User: The target is a Crp/Fnr family transcriptional regulator from Micromonospora, or possibly one domain of it.

Target sequence: MPGAALIELSRNDHIYRAGSPDAHVYVVERGQVKTQMVAASGKRCLLSVHVAGDLFGETALLGLERLESAIALTRTVLRRIPAARAAAVLAAEGSAGALARHLSIRLQHQQKVVADMVTMPSELRLAVCLQDLAERFGRRGPCGTRVDIALTQEDLSEMVGTTRTRVGQFLKRFRELEMVDFTPRSHLTVHEERLSEWISAAAH

Starting nanobody: EVQLVESGGGLVQAGGSLGLSCSASGLILSYNVNGWYRQAPGKQREFVARINRLGNIDYADTVKGRFTISRDNAKNTVYLQMNSLKPEDTAVYYCSSTDWFSNTYWGQGTLVTVSS

A model of the two together, with the target as the first chain:
Amino acid sequence: MPGAALIELSRNDHIYRAGSPDAHVYVVERGQVKTQMVAASGKRCLLSVHVAGDLFGETALLGLERLESAIALTRTVLRRIPAARAAAVLAAEGSAGALARHLSIRLQHQQKVVADMVTMPSELRLAVCLQDLAERFGRRGPCGTRVDIALTQEDLSEMVGTTRTRVGQFLKRFRELEMVDFTPRSHLTVHEERLSEWISAAAH
Amino acid sequence: EVQLVESGGGLVQAGGSLGLSCSASGLILSYNVNGWYRQAPGKQREFVARINRLGNIDYADTVKGRFTISRDNAKNTVYLQMNSLKPEDTAVYYCSSTDWFSNTYWGQGTLVTVSS
Repeated sequence: MPGAALIELSRNDHIYRAGSPDAHVYVVERGQVKTQMVAASGKRCLLSVHVAGDLFGETALLGLERLESAIALTRTVLRRIPAARAAAVLAAEGSAGALARHLSIRLQHQQKVVADMVTMPSELRLAVCLQDLAERFGRRGPCGTRVDIALTQEDLSEMVGTTRTRVGQFLKRFRELEMVDFTPRSHLTVHEERLSEWISAAAH
Repeated sequence: EVQLVESGGGLVQAGGSLGLSCSASGLILSYNVNGWYRQAPGKQREFVARINRLGNIDYADTVKGRFTISRDNAKNTVYLQMNSLKPEDTAVYYCSSTDWFSNTYWGQGTLVTVSS
């Protein structure tokens, strides 16, 4: 795509900050990105994780100010596309349907998150979150499914809507129930069947 | 409406190769976990291969080294390349896609027959 540039970011670098003018959309070539918002209270909410092939930053197509920050979770390579160029390509190729589908899937995901926040206690929300991460991003092995997304316990707390301390307590309990394994230096490992059984028993 | 359509099945001699494809409409495969399963006559449907959003791939032990799953996001299609086919690989092969709501969609299946 003409006008696109590859940019490289280190872990924890900002791609863009909330409130800043940024007239680009991004496609992940390699690595992992989170998007987050800061509430008026100062609390952070993790909105989405983006992996290779994902488009993010699409509100720039409307010329709107960023409501969220985008931050690299790992060493990341992005295709950066000027919003005007992306809009021109969408118009010329008749790709409005593909964009609408992309936005609809994003909306459905956020609607599910909202529904979970009003219908589930936070421990159950963490379990469901871990099940999703294992299914979508996991690597199955003889000792369970390793979650290959570079999220910290703080990131999990911002995704689930609880505190880092509570996430730590819930993960310790889940480990005692043999639903997860972890060490300070290792990826979180999920035992998908045990976790699924616990979720089913705890639903409602 | 969500549809998964498998193609590429047929009759093949033992030791031969066959490529299956699964085209999707009504969903975007790259947002889902995609897989292949198979069901031989008189047996339960069994896992063959899966590829998730990060591109992490898992195979059943019985096909590892012989089968390759891949995905073409631009064509919204997942593939299963089957090499070194054995009569035991004879089955109806089903494409699957699991969304973030944990709903699993299935194709109608395509028959693969491996003759000795």

Where is the binding site?

Expert: All structures and binding effects here are evaluated by computation, not measured. Numbering runs sequentially along each chain, not by an antibody scheme. The site includes a target helix carrying Arg101, His102, Ile105 and Lys112, and a stretch from Glu135 to Arg140 that passes from helix into strand. The binder's CDR1 and CDR3 reach both, while CDR2 follows the second.

User: The first step is T98K in CDR3. Does it undermine what the starting design does well?

Expert: No, it is predicted to build on it, and this becomes the parent sequence, the best so far. The binder's Thr98 only grazes the target's Glu135 and Arg136. Lys98 lies against Glu135 and forms a salt bridge, which probably outweighs a backbone hydrogen bond lost by the binder's Asp99.

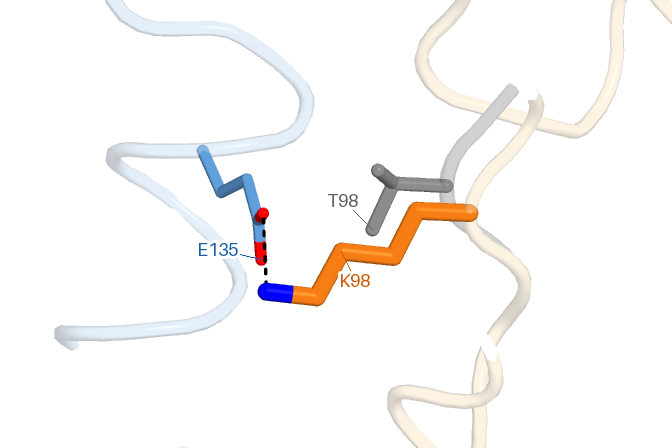
T98K beside target Glu135, with the old side chain gray, the new one orange and the target blue. Each close-up shows one of several predicted models, with close polar atoms joined by dashes; a bond that most other predictions lack is treated as absent in the text.

User: Is binding enhanced by N56Q in CDR2?

Expert: No, predicted binding is diminished. The binder's Asn56 hydrogen bonds to the target's Arg139, Asp148 and the backbone of Phe137 and Gly138. Of those bonds, glutamine keeps only the one to Asp148, so its extra length seems a poor fit.

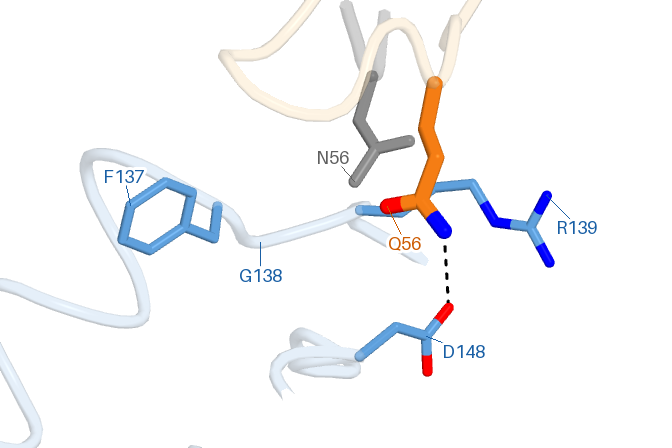
N56Q with target Phe137, Gly138, Arg139 and Asp148.

User: State how L54F, also in CDR2, alters the interaction.

Expert: The modelled interaction is greatly diminished. The binder's Leu54 nestles against the target's Val51, Phe137 and Asp148. With phenylalanine the nanobody docks differently, putting the ring by target Ile105, His109 and Arg136. The original niche may be too tight for it.

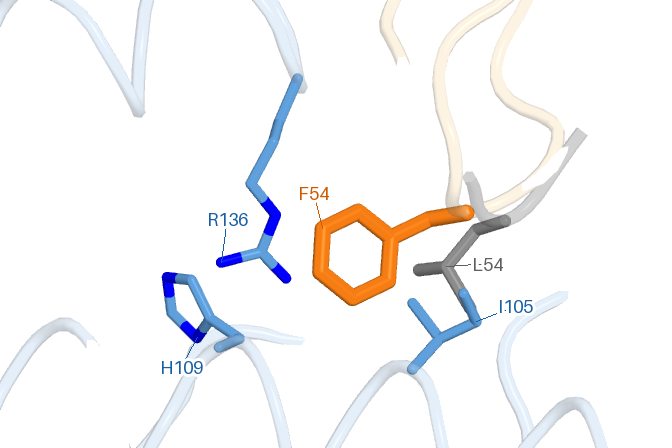
L54F with target Ile105, His109 and Arg136, the old binder laid onto the new pose.

User: How does R50E in CDR2 compare with the parent sequence in affinity?

Expert: Its predicted affinity falls short. The binder's Arg50 sits near the target's Arg140, a like charge, and glutamate turns that into a salt bridge. The binder's Asn52, however, loses its hydrogen bond to the backbone of target Glu135. An attractive new pair does not guarantee a better interface.

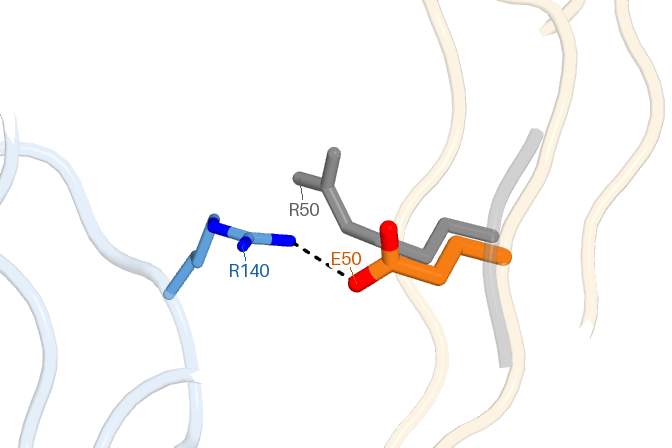
R50E beside target Arg140.

User: How would N32A/R50L/D99N, one mutation in each CDR, change the interaction?

Expert: It is expected to weaken it sharply. Binder position 32 has no stable contact either way, Leu50 only brushes target Arg140, and Asn99 loses aspartate's light touch on target Arg136. The binder's Asn52 again loses its bond to Glu135, but no single mutation can be blamed.

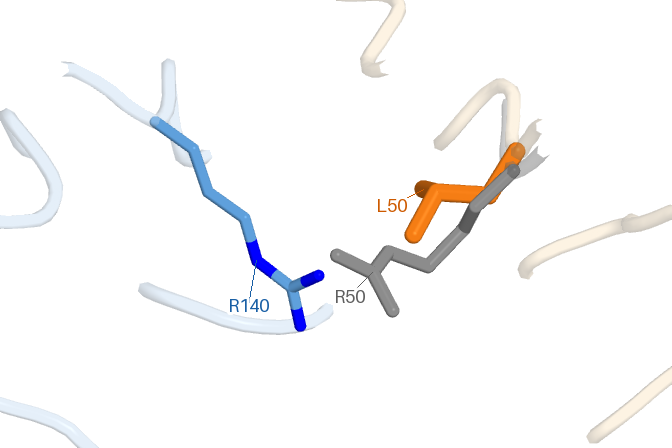
R50L beside target Arg140.

User: Identify the impact of R50I alone on binding strength.

Expert: Predicted strength decreases. Isoleucine removes the like charge near target Arg140 but makes no lasting contact. The contacts do not explain why arginine fares better than both glutamate and isoleucine.

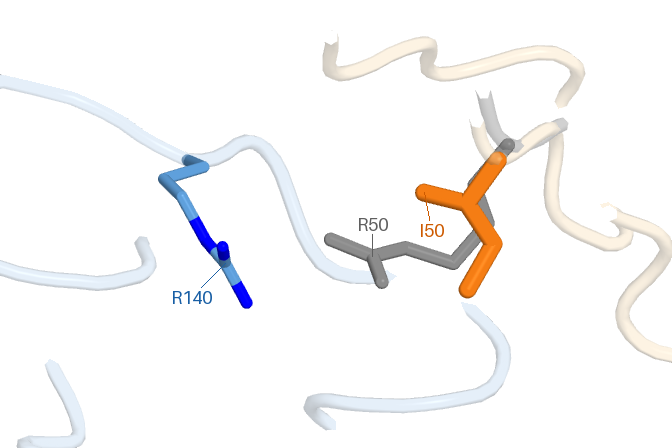
R50I near target Arg140.

User: Does L27Y/L54N/K98I, spanning all three CDRs, undermine the parent sequence?

Expert: Yes, severely, by prediction, and no reliable pose emerges. In the parent sequence, Leu27 skims target Arg101, Leu54 fills its largely hydrophobic niche and Lys98 pairs with target Glu135. Making position 54 polar and position 98 uncharged could both hurt, though their effects are not separated.

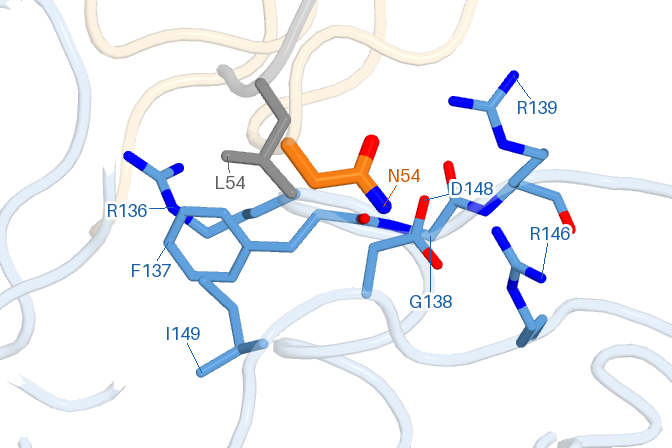
L54N amid target Arg136 to Arg139, Asp148 and Ile149, the variant laid onto the earlier pose.

User: Is binding enhanced by L27D/I28P/F101S, in CDR1 and CDR3?

Expert: Yes, predicted binding is enhanced, and this becomes the parent sequence, retaining T98K. Unlike leucine, the binder's Asp27 forms a salt bridge with target Arg101 and rests against Ile105. Pro28 keeps isoleucine's contact with Arg101 but not Ile105. Binder position 101 trades phenylalanine's packing on target Gln108 and Lys112 for a serine hydrogen bond to the His109 backbone.

Elsewhere, the binder's Trp100 gains contact with target Arg106, and its Arg50 pairs with target Glu192. This step alone cannot divide the credit.

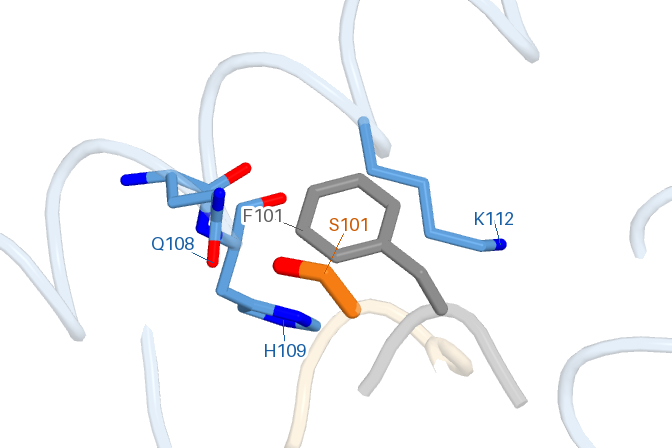
F101S with target Gln108, His109 and Lys112.

User: State how N52Y/L54F/N103S, in CDR2 and CDR3, alters the interaction.

Expert: The computed interaction is much diminished, and the pose changes. The binder's Asn52 bonds to the backbone of target Glu135, Arg136 and Gly138, whereas tyrosine finds no steady partner. Ser103 loses asparagine's faint contact with target Gln108, and Phe54 ends up by target Leu90, Ala98, Leu99 and His102. L54F shifts the pose on its own too, so it plausibly contributes.

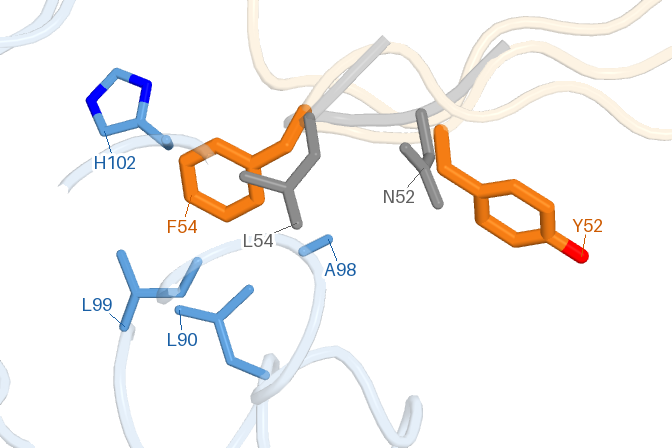
L54F and N52Y with target Leu90, Ala98, Leu99 and His102, the old binder laid onto the new pose.

User: How does D27S in CDR1 compare with the parent sequence?

Expert: It falls short in predicted affinity. Serine loses aspartate's salt bridge to target Arg101 and only grazes that residue and Ile105. This isolates binder position 27 and suggests that its negative charge matters.

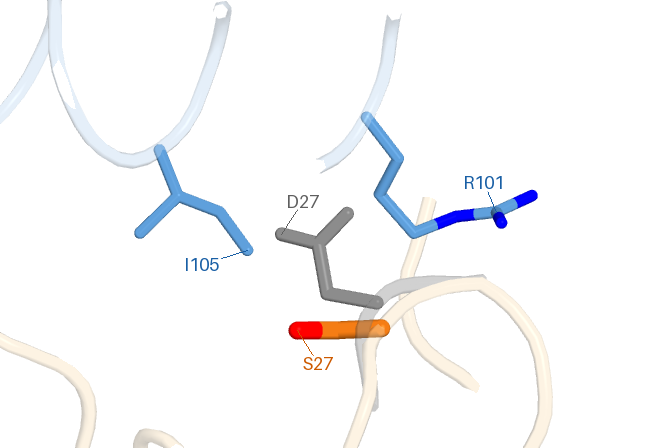
D27S with target Arg101 and Ile105.

User: How would K98R/S101R/S102N in CDR3 change the interaction?

Expert: It would weaken it, according to the predictions. The binder's Arg98 stays positive but loses the salt bridge to target Glu135. Arginine at binder position 101 gives up the bond to target His109 and just brushes Arg136, while Asn102 loses serine's slight contact with target Lys112. The salt bridges from binder Arg50 and Asp58 also vanish, so the cost may be spread widely.

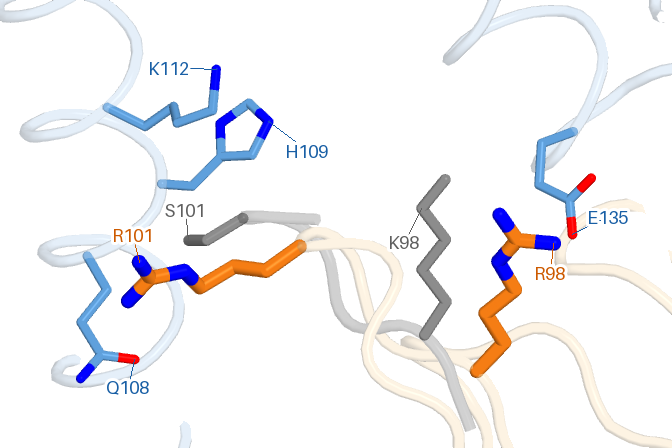
S101R and K98R with target Gln108, His109, Lys112 and Glu135.

User: Identify the impact of G26E/R53W/N56Y, in CDR1 and CDR2.

Expert: Predicted binding strength drops steeply, with no dependable pose. In the parent sequence, Gly26 lies at the edge by target Arg101, Arg53 forms a salt bridge with target Asp54, and Asn56 bonds to target Gly138, Arg139 and Asp148. Bulky aromatics probably cannot reproduce those polar contacts, though any of the mutations could be responsible.

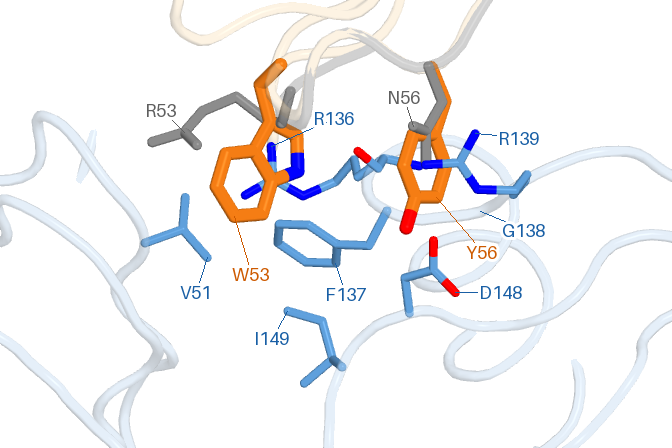
R53W and N56Y with target Val51, Arg136 to Arg139 and Asp148, the variant laid onto the earlier pose.

User: Does G26L/N52G/K98M, across the three CDRs, undermine the parent sequence?

Expert: Yes, heavily in the predictions, and the placement is again uncertain. Leucine adds bulk near target Arg101, glycine removes the amide that bonds to the target backbone around Arg136, and methionine cannot form a salt bridge with target Glu135. These are plausible causes, but none is isolated.

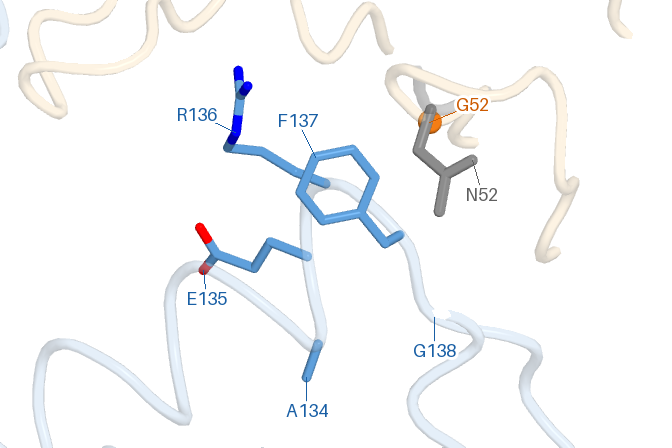
N52G beside target Ala134 to Gly138, the variant laid onto the earlier pose.

User: Is binding enhanced by G26D in CDR1?

Expert: No, modelled binding is diminished. Glycine lightly touches target Arg101, yet aspartate makes no stable contact despite its opposite charge. The binder's Tyr31 also loses its hold on target His102 and Ile105, so the loop may need glycine's flexibility.

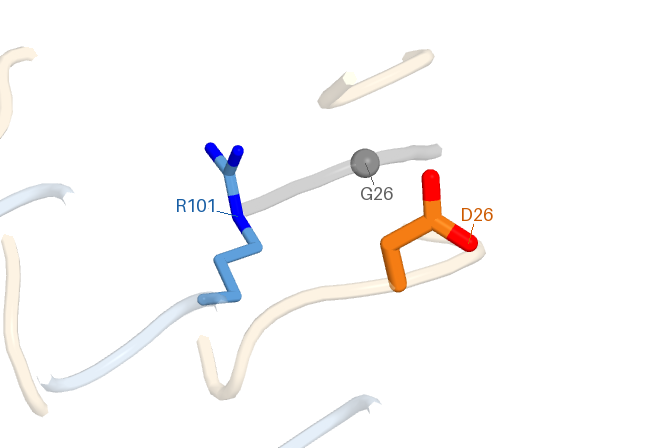
G26D near target Arg101.

User: State how V33Y in CDR1 alters the interaction.

Expert: The predicted interaction is greatly diminished. The binder's Val33 sits against target Glu135 and Arg136, while tyrosine keeps only Glu135. The large ring appears to displace CDR1, since binder Asp27 loses its salt bridge to target Arg101 and binder Tyr31 its hydrogen bond to target His102.

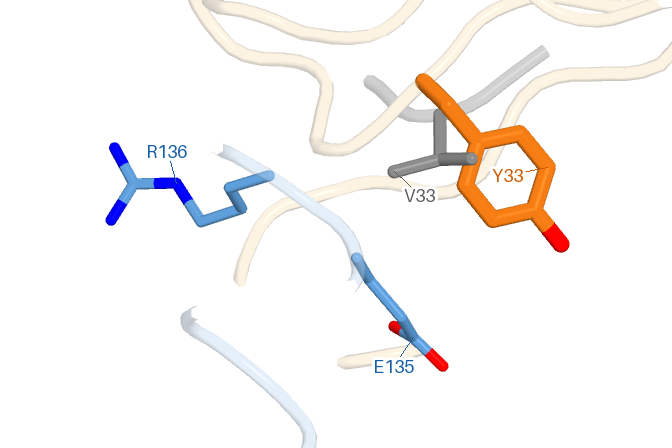
V33Y with target Glu135 and Arg136.

User: Which design is best overall?

Expert: The one carrying L27D/I28P/T98K/F101S. It is predicted to bind far better than the starting nanobody, with a confidently modelled interface.

Final sequence: EVQLVESGGGLVQAGGSLGLSCSASGDPLSYNVNGWYRQAPGKQREFVARINRLGNIDYADTVKGRFTISRDNAKNTVYLQMNSLKPEDTAVYYCSSKDWSSNTYWGQGTLVTVSS

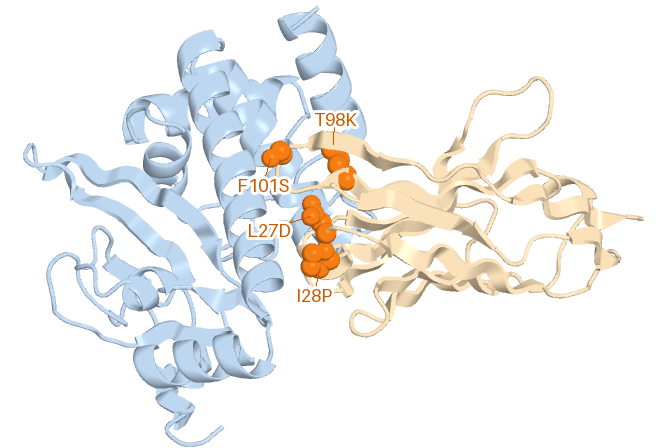
The final complex, with the target pale blue, the binder pale orange and side chains that differ from the start as orange spheres.

User: What does this target want from a binder?

Expert: The predictions favor well-placed opposite charges: binder Asp27 against target Arg101, and binder Lys98 against target Glu135. In CDR2 they favor short amides at 52 and 56 to bond with the target backbone, leucine at 54 against target Val51 and Phe137, and arginine at 50. The binder's Tyr31, Arg53, Asp58, Trp100 and Ser101 also carry the interface, though none is tested alone.

They disfavor aromatic bulk at binder positions 33 and 54, a longer amide at 56, and replacing Gly26. Charge matching alone is not enough, as R50E and G26D show: a new side chain should also preserve its neighbors' hydrogen bonds.